# Supplementary Note: Side-chain preferences of a nanobody on a cystatin-domain protein from *Cloeon dipterum*

## Surface, sequences and starting contacts

The surface covered by the binder is a polar, largely acidic helix, the turn that follows it, and the edge of a nearby strand. It belongs to the target, a cystatin domain-containing protein from the mayfly *Cloeon dipterum*. The binder is a nanobody, numbered sequentially along its chain. Both structures and outcomes here are computed, not measured: likely, but unverified, predictions from a structural model.

Target sequence: MSRVVCGGAAPARDASDEVQNVCDQVKPRVEQILGASLTQYRALKYRPQTVAGINYFVKVDTGNGNFLHLRIYKNLKGEVELSGLQEGKTELEEIEYFERHLNFD

Starting nanobody sequence: EVQLVESGGGLVQAGGSLRLSCAASGFTGGIYKMYWYRQAPGKEREWVAAIESGGRTKYADSVKGRFTISRDNSKNTVYLQMNSLKPEDTAVYYCNVIAEVARGLYKAYWGQGTQVTVSS

This is the structural model for those sequences.
Amino acid sequence: MSRVVCGGAAPARDASDEVQNVCDQVKPRVEQILGASLTQYRALKYRPQTVAGINYFVKVDTGNGNFLHLRIYKNLKGEVELSGLQEGKTELEEIEYFERHLNFD
Amino acid sequence: EVQLVESGGGLVQAGGSLRLSCAASGFTGGIYKMYWYRQAPGKEREWVAAIESGGRTKYADSVKGRFTISRDNSKNTVYLQMNSLKPEDTAVYYCNVIAEVARGLYKAYWGQGTQVTVSS
């Protein structure tokens, strides 16, 4: 009942195709940062956070035992940007809130 | 204004075929990626197929070998050829387009959908 919401994110849930679509929107930026094309890019788990819009914290399976955690901001106009990217995640690491660290103009 | 208009749905018997079209208009830049999604009653909307600007295609396992996505860039139109239809394919089919609206800022656009009903 009583939840300590670190950074205000809701509990982790299985990613839906809707969440996958949100991840797909930022995939070009993810690939740009990684310097690689991703043939596997499947959202597994995510945590939403209600702000003026929605923050999505998403665990993404990129294949070969490699996982990313993404922070994605969707504003009230439905426009989406990648606001954080953590590499080198393991299968068992749970998706959690992390501070934004990507800013783009 | 950006618009996506789906067409080509209808009632068809199992084993039959339909071809869906999605006409995209109002986009000022290139369309990055185009998708078909579907939503059956009482279920979440699910992905069906995708085609990238370079022509690479991908399909959900449930439709591989039966459905073919294609695009005509000259008409800003995407198609879904659906063969060997099954009752499980009954759904509203939605066109979805992802566009970069500013550097590093993306948006998904959705059509209103076209009904496909497959009778046994």

On the target, the helix contributes Asp17, Glu18, Asn21, Asp24, Gln25, Val26 and Pro28, and the strand contributes Gly78 to Glu81. In the starting model, the binder's framework sits over the start of the helix: Arg45 forms a salt bridge with Glu18, and Trp47 packs on Asp17. CDR1 reaches Asp24 and Pro28. CDR3 lies between helix and strand, with Tyr106 covering Gln25, Val26 and Pro28 while its backbone pairs with that of Val80.

Each variant below carries one or more mutations on the current lead, the best design so far.

## 1. Tyr35 and Ile98

This variant has leucine in place of Tyr35 (CDR1) and threonine in place of Ile98 (CDR3). Tyr35 hydrogen-bonds to target Asp24; Ile98 packs on Asp24 and Gln25. The predicted effect is strongly negative, and the starting design remains the current lead. Leu35 makes only slight contact with Asn21, Thr98 keeps Gln25 alone, and Arg45 loses its salt bridge with Glu18. A likely reason is that leucine cannot replace tyrosine's hydrogen bond, though the two mutations are not separated.

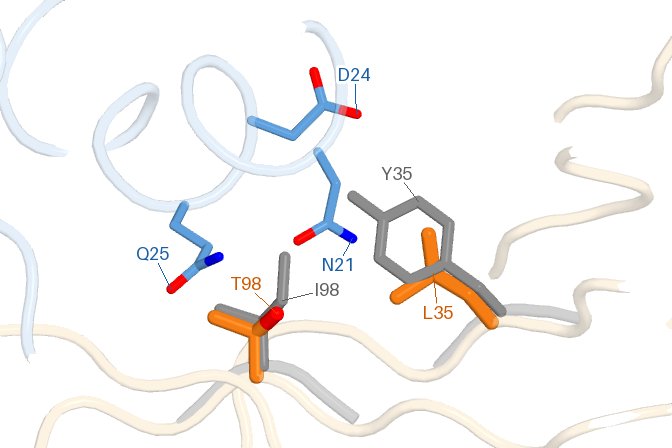
Leucine in place of Tyr35 and threonine in place of Ile98, near target Asn21, Asp24 and Gln25; old side chains are gray, new ones orange and target residues blue. Here and below, any dashes link polar atoms that lie close in one sampled model; the discussion ignores those that don't recur across predictions.

## 2. Asn96 and Tyr106

Two CDR3 mutations come together: serine in place of Asn96, which hydrogen-bonds to target Asn21, and threonine in place of Tyr106, which packs on Gln25, Val26 and Pro28. The pair is predicted to be harmless, with no clear change in rank, and the current lead stays. Ser96 hardly reaches Asn21. Thr106 gives up Val26 and Pro28, but its side chain hydrogen-bonds to Gln25 and to the backbone of Val80. These new polar contacts, with a new salt bridge from Lys33 to Asp24, may offset the losses, which include Arg45's bridge to Glu18.

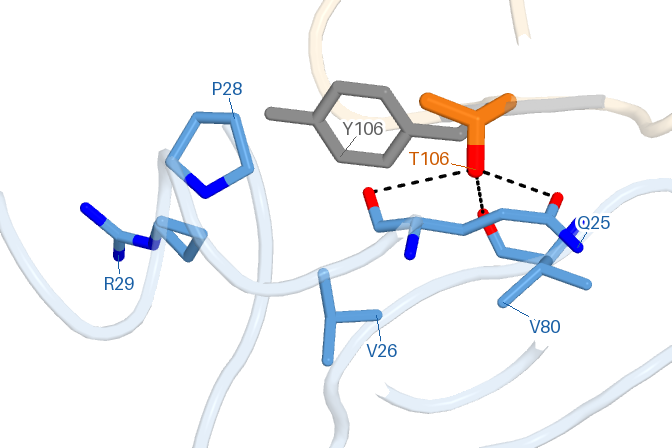
Threonine in place of Tyr106, near target Gln25, Val26, Pro28, Arg29 and Val80.

## 3. Lys58, Val101 and Ala102

Here asparagine is in place of Lys58 (CDR2), isoleucine in place of Val101 and serine in place of Ala102 (both CDR3). Lys58 only grazes target Thr39, Val101 packs on Glu79, and Ala102 has no lasting contact. This variant ranks higher and becomes the current lead. Ile101 still packs on Glu79, while Asn58 and Ser102 touch nothing steadily; the unchanged Ala108 now packs on Gln25. Isoleucine's extra bulk may cover Glu79 a little better, but the gain cannot be assigned to any one mutation.

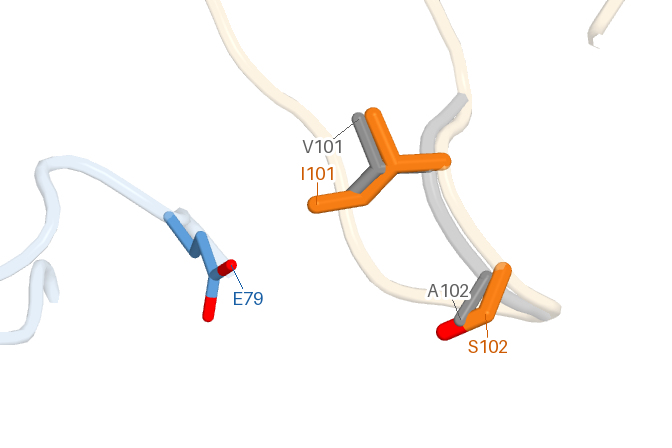
Isoleucine in place of Val101 and serine in place of Ala102, near target Glu79.

## 4. Tyr32, Asn96 and Ala108

The mutations are leucine in place of Tyr32 (CDR1), aspartate in place of Asn96 and lysine in place of Ala108 (both CDR3). Tyr32 packs on target Pro28, Asn96 hydrogen-bonds to Asn21, and Ala108 packs on Gln25 while its backbone hydrogen-bonds there. Computed binding goes down by a large margin, so the current lead is unchanged. Leu32 keeps Pro28 and Lys108 keeps the backbone bond, but Asp96 loses Asn21, and Arg45 loses Glu18. One plausible factor is the negative charge of Asp96 beside an acidic helix; the trio leaves this unproven.

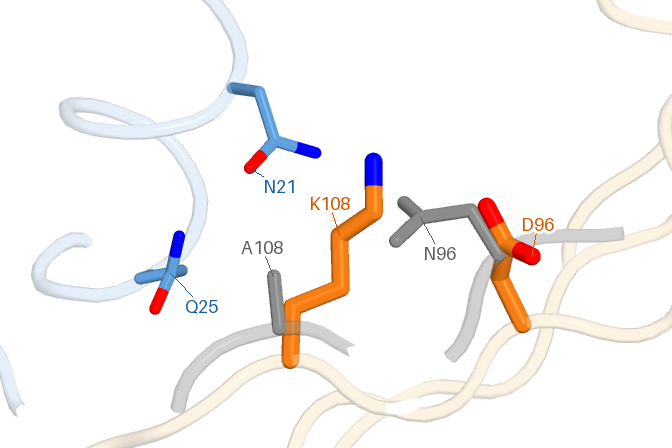
Aspartate in place of Asn96 and lysine in place of Ala108, near target Asn21 and Gln25.

## 5. Ala99

A single mutation puts serine in place of Ala99, a CDR3 residue with no steady contact to the target. It is predicted to be harmless, ranking about level with the current lead, which is kept. Ser99 makes no steady contact either. A small side chain replaced by another small one, away from the target, would be expected to change little.

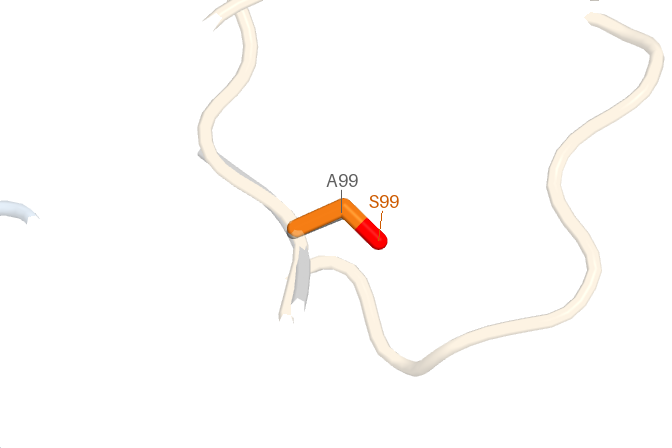
Serine in place of Ala99, with no target residue close enough to be drawn.

## 6. Tyr32, Lys33 and Tyr35

Three CDR1 residues change: arginine in place of Tyr32, methionine in place of Lys33 and leucine in place of Tyr35. Tyr32 packs on target Pro28, Lys33 lightly touches Asp24, and Tyr35 both packs on and hydrogen-bonds to Asp24. The result is a large predicted loss, and the current lead stands. The model finds no reliable placement for this variant, so there are no new contacts to read. Methionine and leucine both remove polar groups that face Asp24, which may contribute.

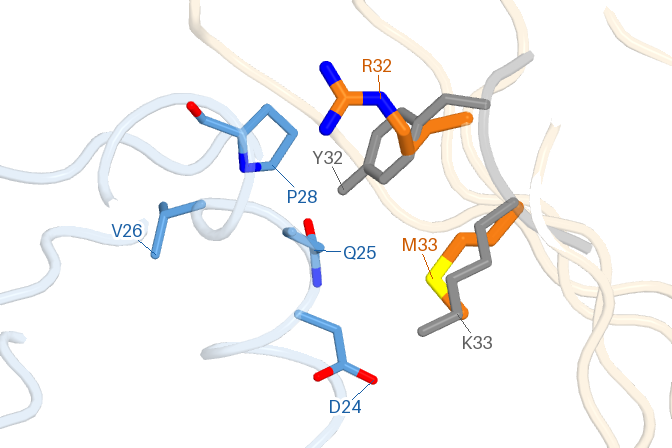
Arginine in place of Tyr32 and methionine in place of Lys33, laid onto the earlier design's pose near target Asp24, Gln25, Val26 and Pro28.

## 7. Asn96 and Tyr106

CDR3 receives threonine in place of Asn96 and lysine in place of Tyr106. Asn96 hydrogen-bonds to target Asn21, while Tyr106 covers Gln25, Val26 and Pro28. This variant ranks much lower than the current lead, which is retained. Its binding pose is not predicted with confidence. Lysine brings a positive charge close to target Arg29 and lacks an aromatic ring to cover Val26 and Pro28, a possible cause that cannot be separated from the change at 96.

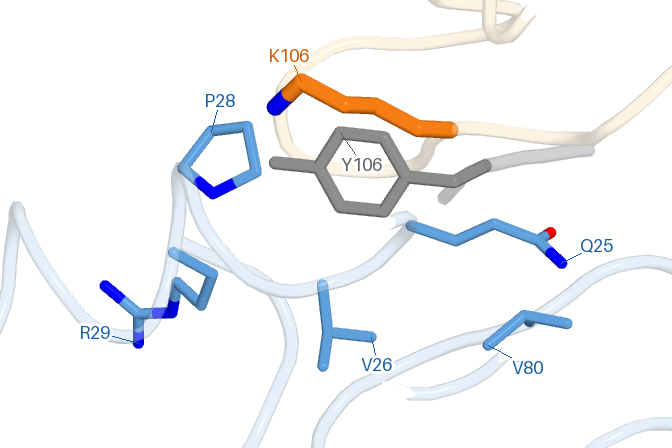
Lysine in place of Tyr106, laid onto the earlier design's pose near target Gln25, Val26, Pro28, Arg29 and Val80.

## 8. Tyr35 and Tyr106

Glutamate in place of Tyr35 (CDR1) is combined with arginine in place of Tyr106 (CDR3). The first tyrosine packs on and hydrogen-bonds to target Asp24; the second covers Gln25, Val26 and Pro28. The pair is predicted to be very harmful, and the current lead does not change. No trustworthy pose emerges. Like charges may be to blame, with Glu35 facing Asp24 and Arg106 near Lys27 and Arg29, but the shares of the two mutations are unknown.

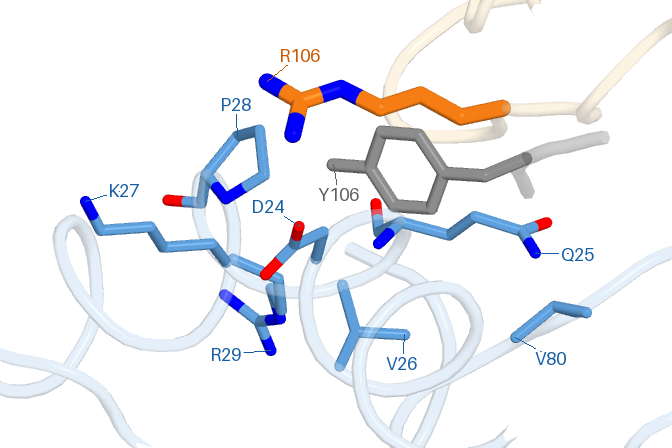
Arginine in place of Tyr106, laid onto the earlier design's pose near target Asp24, Gln25, Val26, Lys27, Pro28, Arg29 and Val80.

## 9. Leu105

Phenylalanine in place of Leu105 is the only mutation. This CDR3 leucine packs on target Glu79 and Phe104. The predicted effect is negative and large, leaving the current lead in place. Phe105 packs on Glu81 instead, and its neighbors suffer: Tyr106 loses Val26 and Ala108 loses its packing on Gln25. The larger ring probably does not fit where leucine does.

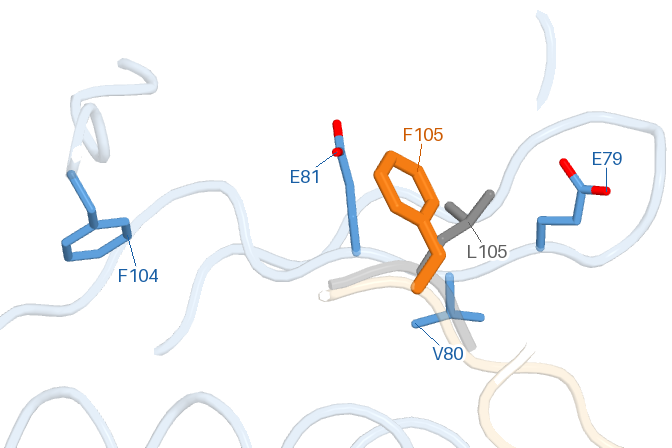
Phenylalanine in place of Leu105, near target Glu79, Val80, Glu81 and Phe104.

## 10. Tyr32

Histidine in place of Tyr32 is tested alone. The tyrosine, in CDR1, packs on target Pro28. Computed binding goes up, and this variant becomes the current lead. Yet His32 has no steady contact with the target, so the listed contacts do not explain the gain. They suggest only that the packing on Pro28 is dispensable.

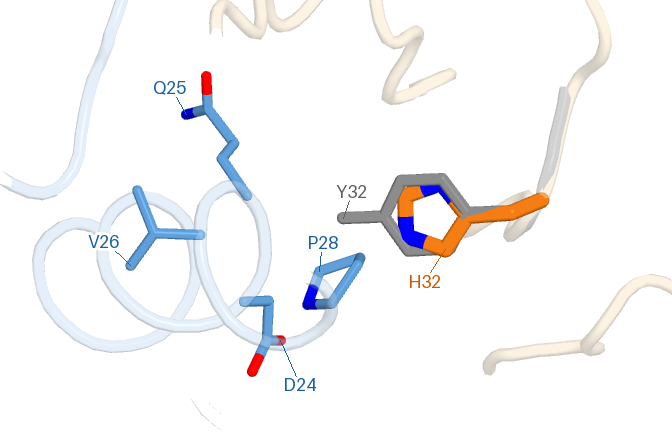
Histidine in place of Tyr32, near target Asp24, Gln25, Val26 and Pro28.

## 11. Tyr35, Leu105 and Tyr106

This variant carries glutamate in place of Tyr35 (CDR1), with histidine in place of Leu105 and valine in place of Tyr106 (both CDR3). In the current lead Tyr35 has only a light touch on target Asp24, Leu105 packs on Glu79 and Phe104, and Tyr106 covers Gln25, Val26 and Pro28. A large predicted loss follows, and the current lead is kept. The model cannot place the variant with confidence. Glu35 would again set a negative charge near Asp24, one possible factor among three mutations.

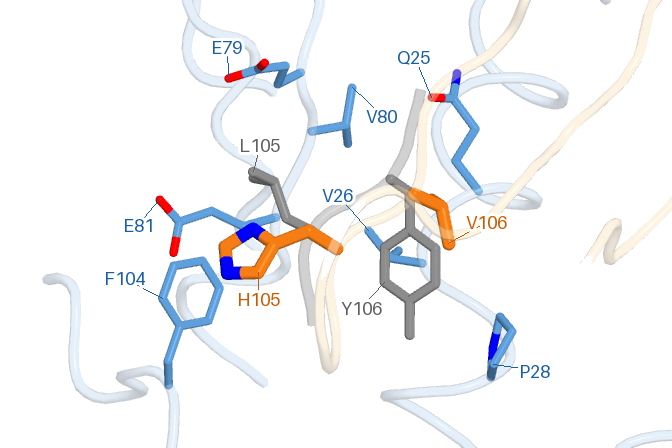
Histidine in place of Leu105 and valine in place of Tyr106, laid onto the earlier design's pose near target Gln25, Val26, Pro28, Glu79, Val80, Glu81 and Phe104.

## 12. Lys107

Glutamate in place of Lys107 reverses a charge in CDR3. The lysine side chain hydrogen-bonds to the backbone of target Lys77. On its own, this mutation is predicted to be very harmful, and the current lead remains. No dependable pose is found. The likely problem is a negative side chain beside a strand that carries Glu79 and Glu81.

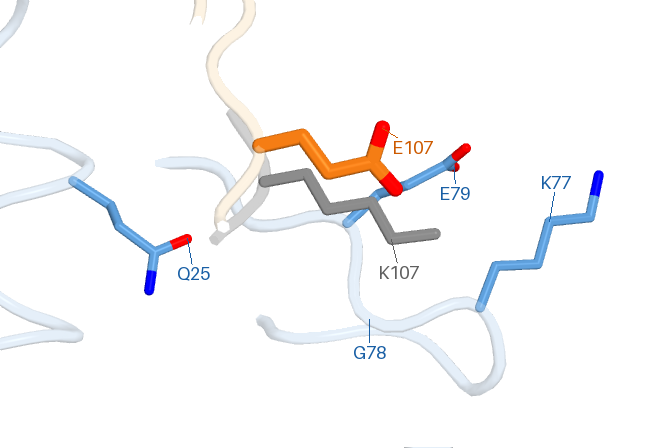
Glutamate in place of Lys107, laid onto the earlier design's pose near target Gln25, Lys77, Gly78 and Glu79.

## 13. Arg103 and Tyr106

Tyrosine in place of Arg103 joins leucine in place of Tyr106, both in CDR3. Arg103 forms a salt bridge with target Asp105, and Tyr106 covers Gln25, Val26 and Pro28. The variant ranks far lower, so the current lead is unchanged. Again the predicted pose is unreliable. Tyr103 has no positive charge to pair with Asp105, which may matter, though Leu106 could be equally responsible.

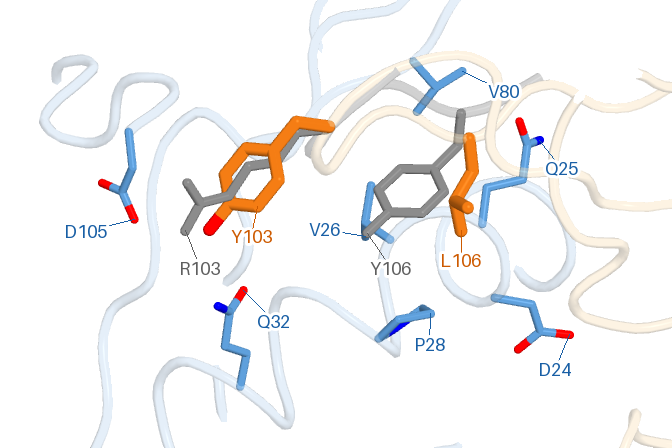
Tyrosine in place of Arg103 and leucine in place of Tyr106, laid onto the earlier design's pose near target Asp24, Gln25, Val26, Pro28, Gln32, Val80 and Asp105.

## 14. Ile98 and Tyr106

CDR3 takes leucine in place of Ile98, which packs on target Asp24 and Gln25, and asparagine in place of Tyr106, which covers Gln25, Val26 and Pro28. The predicted effect is negative, and the current lead holds. Leu98 keeps both contacts. The Asn106 side chain hydrogen-bonds to the backbone of Gln25 and Val80 but leaves Val26 and Pro28. Lys33 and Glu52 gain salt bridges to Asp24 and Lys27, while Arg45 loses Glu18. Lost nonpolar cover may contribute, but Thr106 lost the same cover without a clear penalty, so it is not a full explanation.

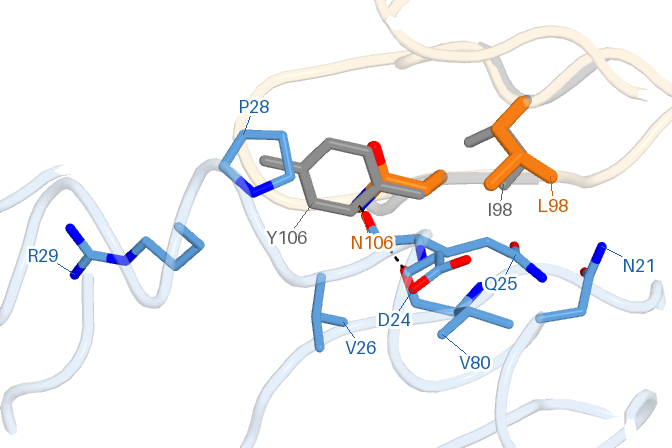
Leucine in place of Ile98 and asparagine in place of Tyr106, near target Asn21, Asp24, Gln25, Val26, Pro28, Arg29 and Val80.

## 15. Gly29 and Ala99

Phenylalanine in place of Gly29 (CDR1) is paired with serine in place of Ala99 (CDR3). Neither original residue has a steady contact with the target. The pair is predicted to be helpful and becomes the current lead. Phe29 and Ser99 also stay clear of the target; the only listed gain is framework Tyr37 packing on Asp17. The contacts do not account for the improvement. Since Ser99 alone made no clear difference in an earlier lead, Phe29 may matter more, but it was not tested alone.

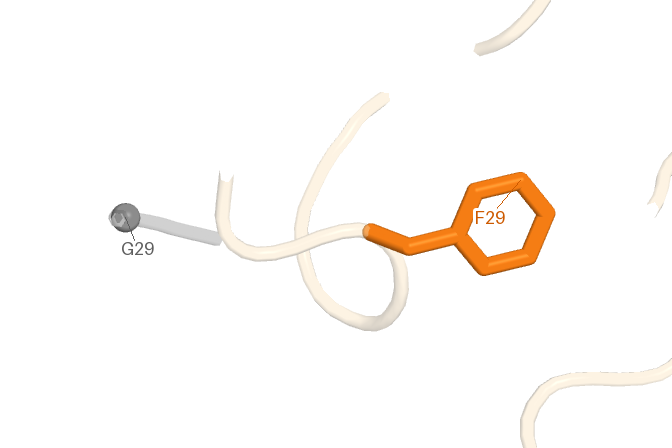
Phenylalanine in place of Gly29, with the old binder laid onto the new pose and no target residue close enough to be drawn.

## 16. Ile101

Tyrosine in place of Ile101 is a single CDR3 mutation. The isoleucine packs on target Glu79. Computed binding goes down sharply, and the current lead stays. The model gives no confident placement. Valine and isoleucine are both accommodated here, so the larger, more polar tyrosine is probably a poor fit.

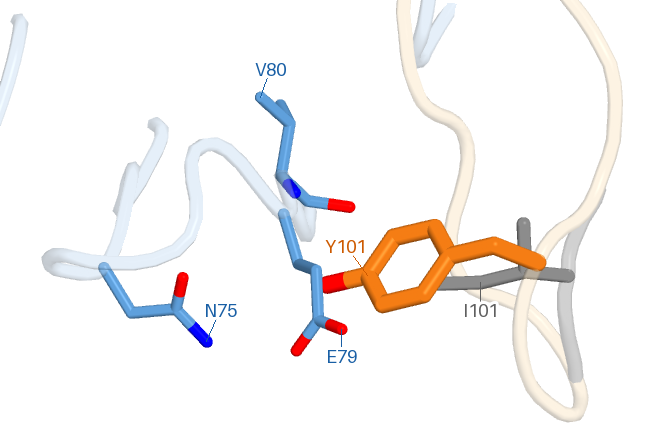
Tyrosine in place of Ile101, laid onto the earlier design's pose near target Asn75, Glu79 and Val80.

## 17. Ser99 and Tyr106

Glycine in place of Ser99 accompanies phenylalanine in place of Tyr106, both in CDR3. Ser99 has no steady contact; Tyr106 packs on target Gln25, Val26, Pro28 and Arg29. The change is predicted to be harmless, with rank about equal, and the current lead is retained. Phe106 keeps all four packing contacts and the backbone pairing with Val80. The aromatic ring therefore seems to matter more than tyrosine's hydroxyl.

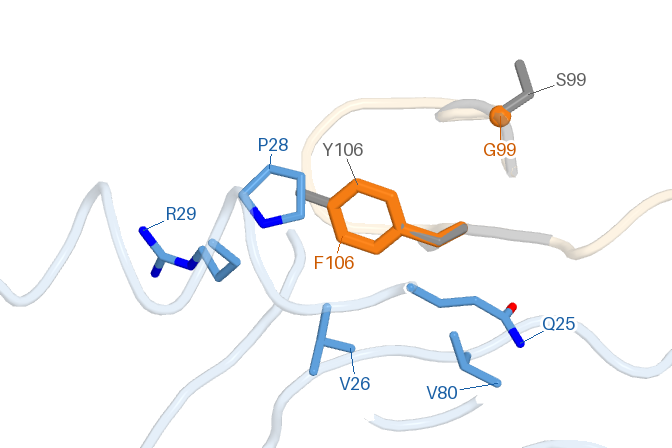
Glycine in place of Ser99 and phenylalanine in place of Tyr106, near target Gln25, Val26, Pro28, Arg29 and Val80.

## Overall best design

The best design is the variant with Phe29 and Ser99, which also carries His32, Asn58, Ile101 and Ser102 from earlier leads. It ranks far higher than the starting design, and its predicted interface is confident.

Final nanobody sequence: EVQLVESGGGLVQAGGSLRLSCAASGFTFGIHKMYWYRQAPGKEREWVAAIESGGRTNYADSVKGRFTISRDNSKNTVYLQMNSLKPEDTAVYYCNVISEISRGLYKAYWGQGTQVTVSS

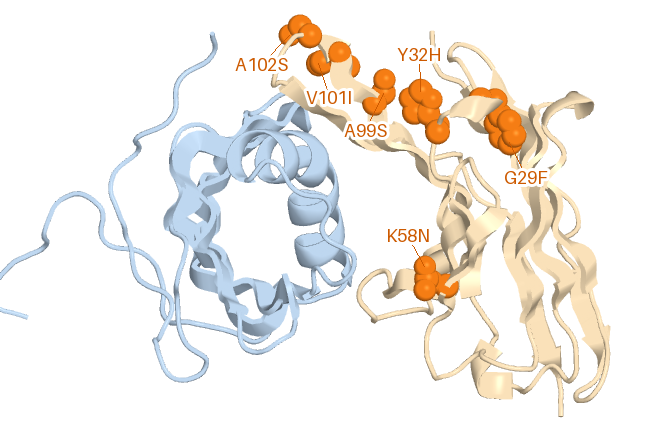
The whole final complex, with the target pale blue, the binder pale orange and the side chains that differ from the start shown as orange spheres.

## What this target wants from a binder

The predictions favor a CDR3 that fits closely between helix and strand. Position 106 does best with an aromatic side chain over Gln25, Val26, Pro28 and Arg29: tyrosine and phenylalanine rank alike. Threonine was tolerated alongside Ser96, whereas lysine, arginine, valine, leucine and asparagine all appeared in losing combinations. Position 105 favors leucine against Glu79 and Phe104, and phenylalanine is too much. Position 101 favors a compact, branched nonpolar residue on Glu79, not tyrosine. Position 107 calls for lysine, and glutamate is to be avoided.

Other preferences are less certain because mutations came together. Asn96, bonded to Asn21, looks worth keeping, as do Ile98 on Gln25 and Arg103 beside Asp105. Tyr35 also seems best left alone: leucine and glutamate there appear only in large predicted losses, even though its contact with Asp24 is not steady in the final model. On the framework, Arg45 pairs with Glu18 and Trp47 holds Asp17, but neither was varied.

Against the acidic helix, added negative charge on the binder is a risk, as is positive charge near Lys27 and Arg29. Finally, His32 and the change that brought in Phe29 show that predicted gains can come from residues without steady target contacts, for reasons the contacts leave open.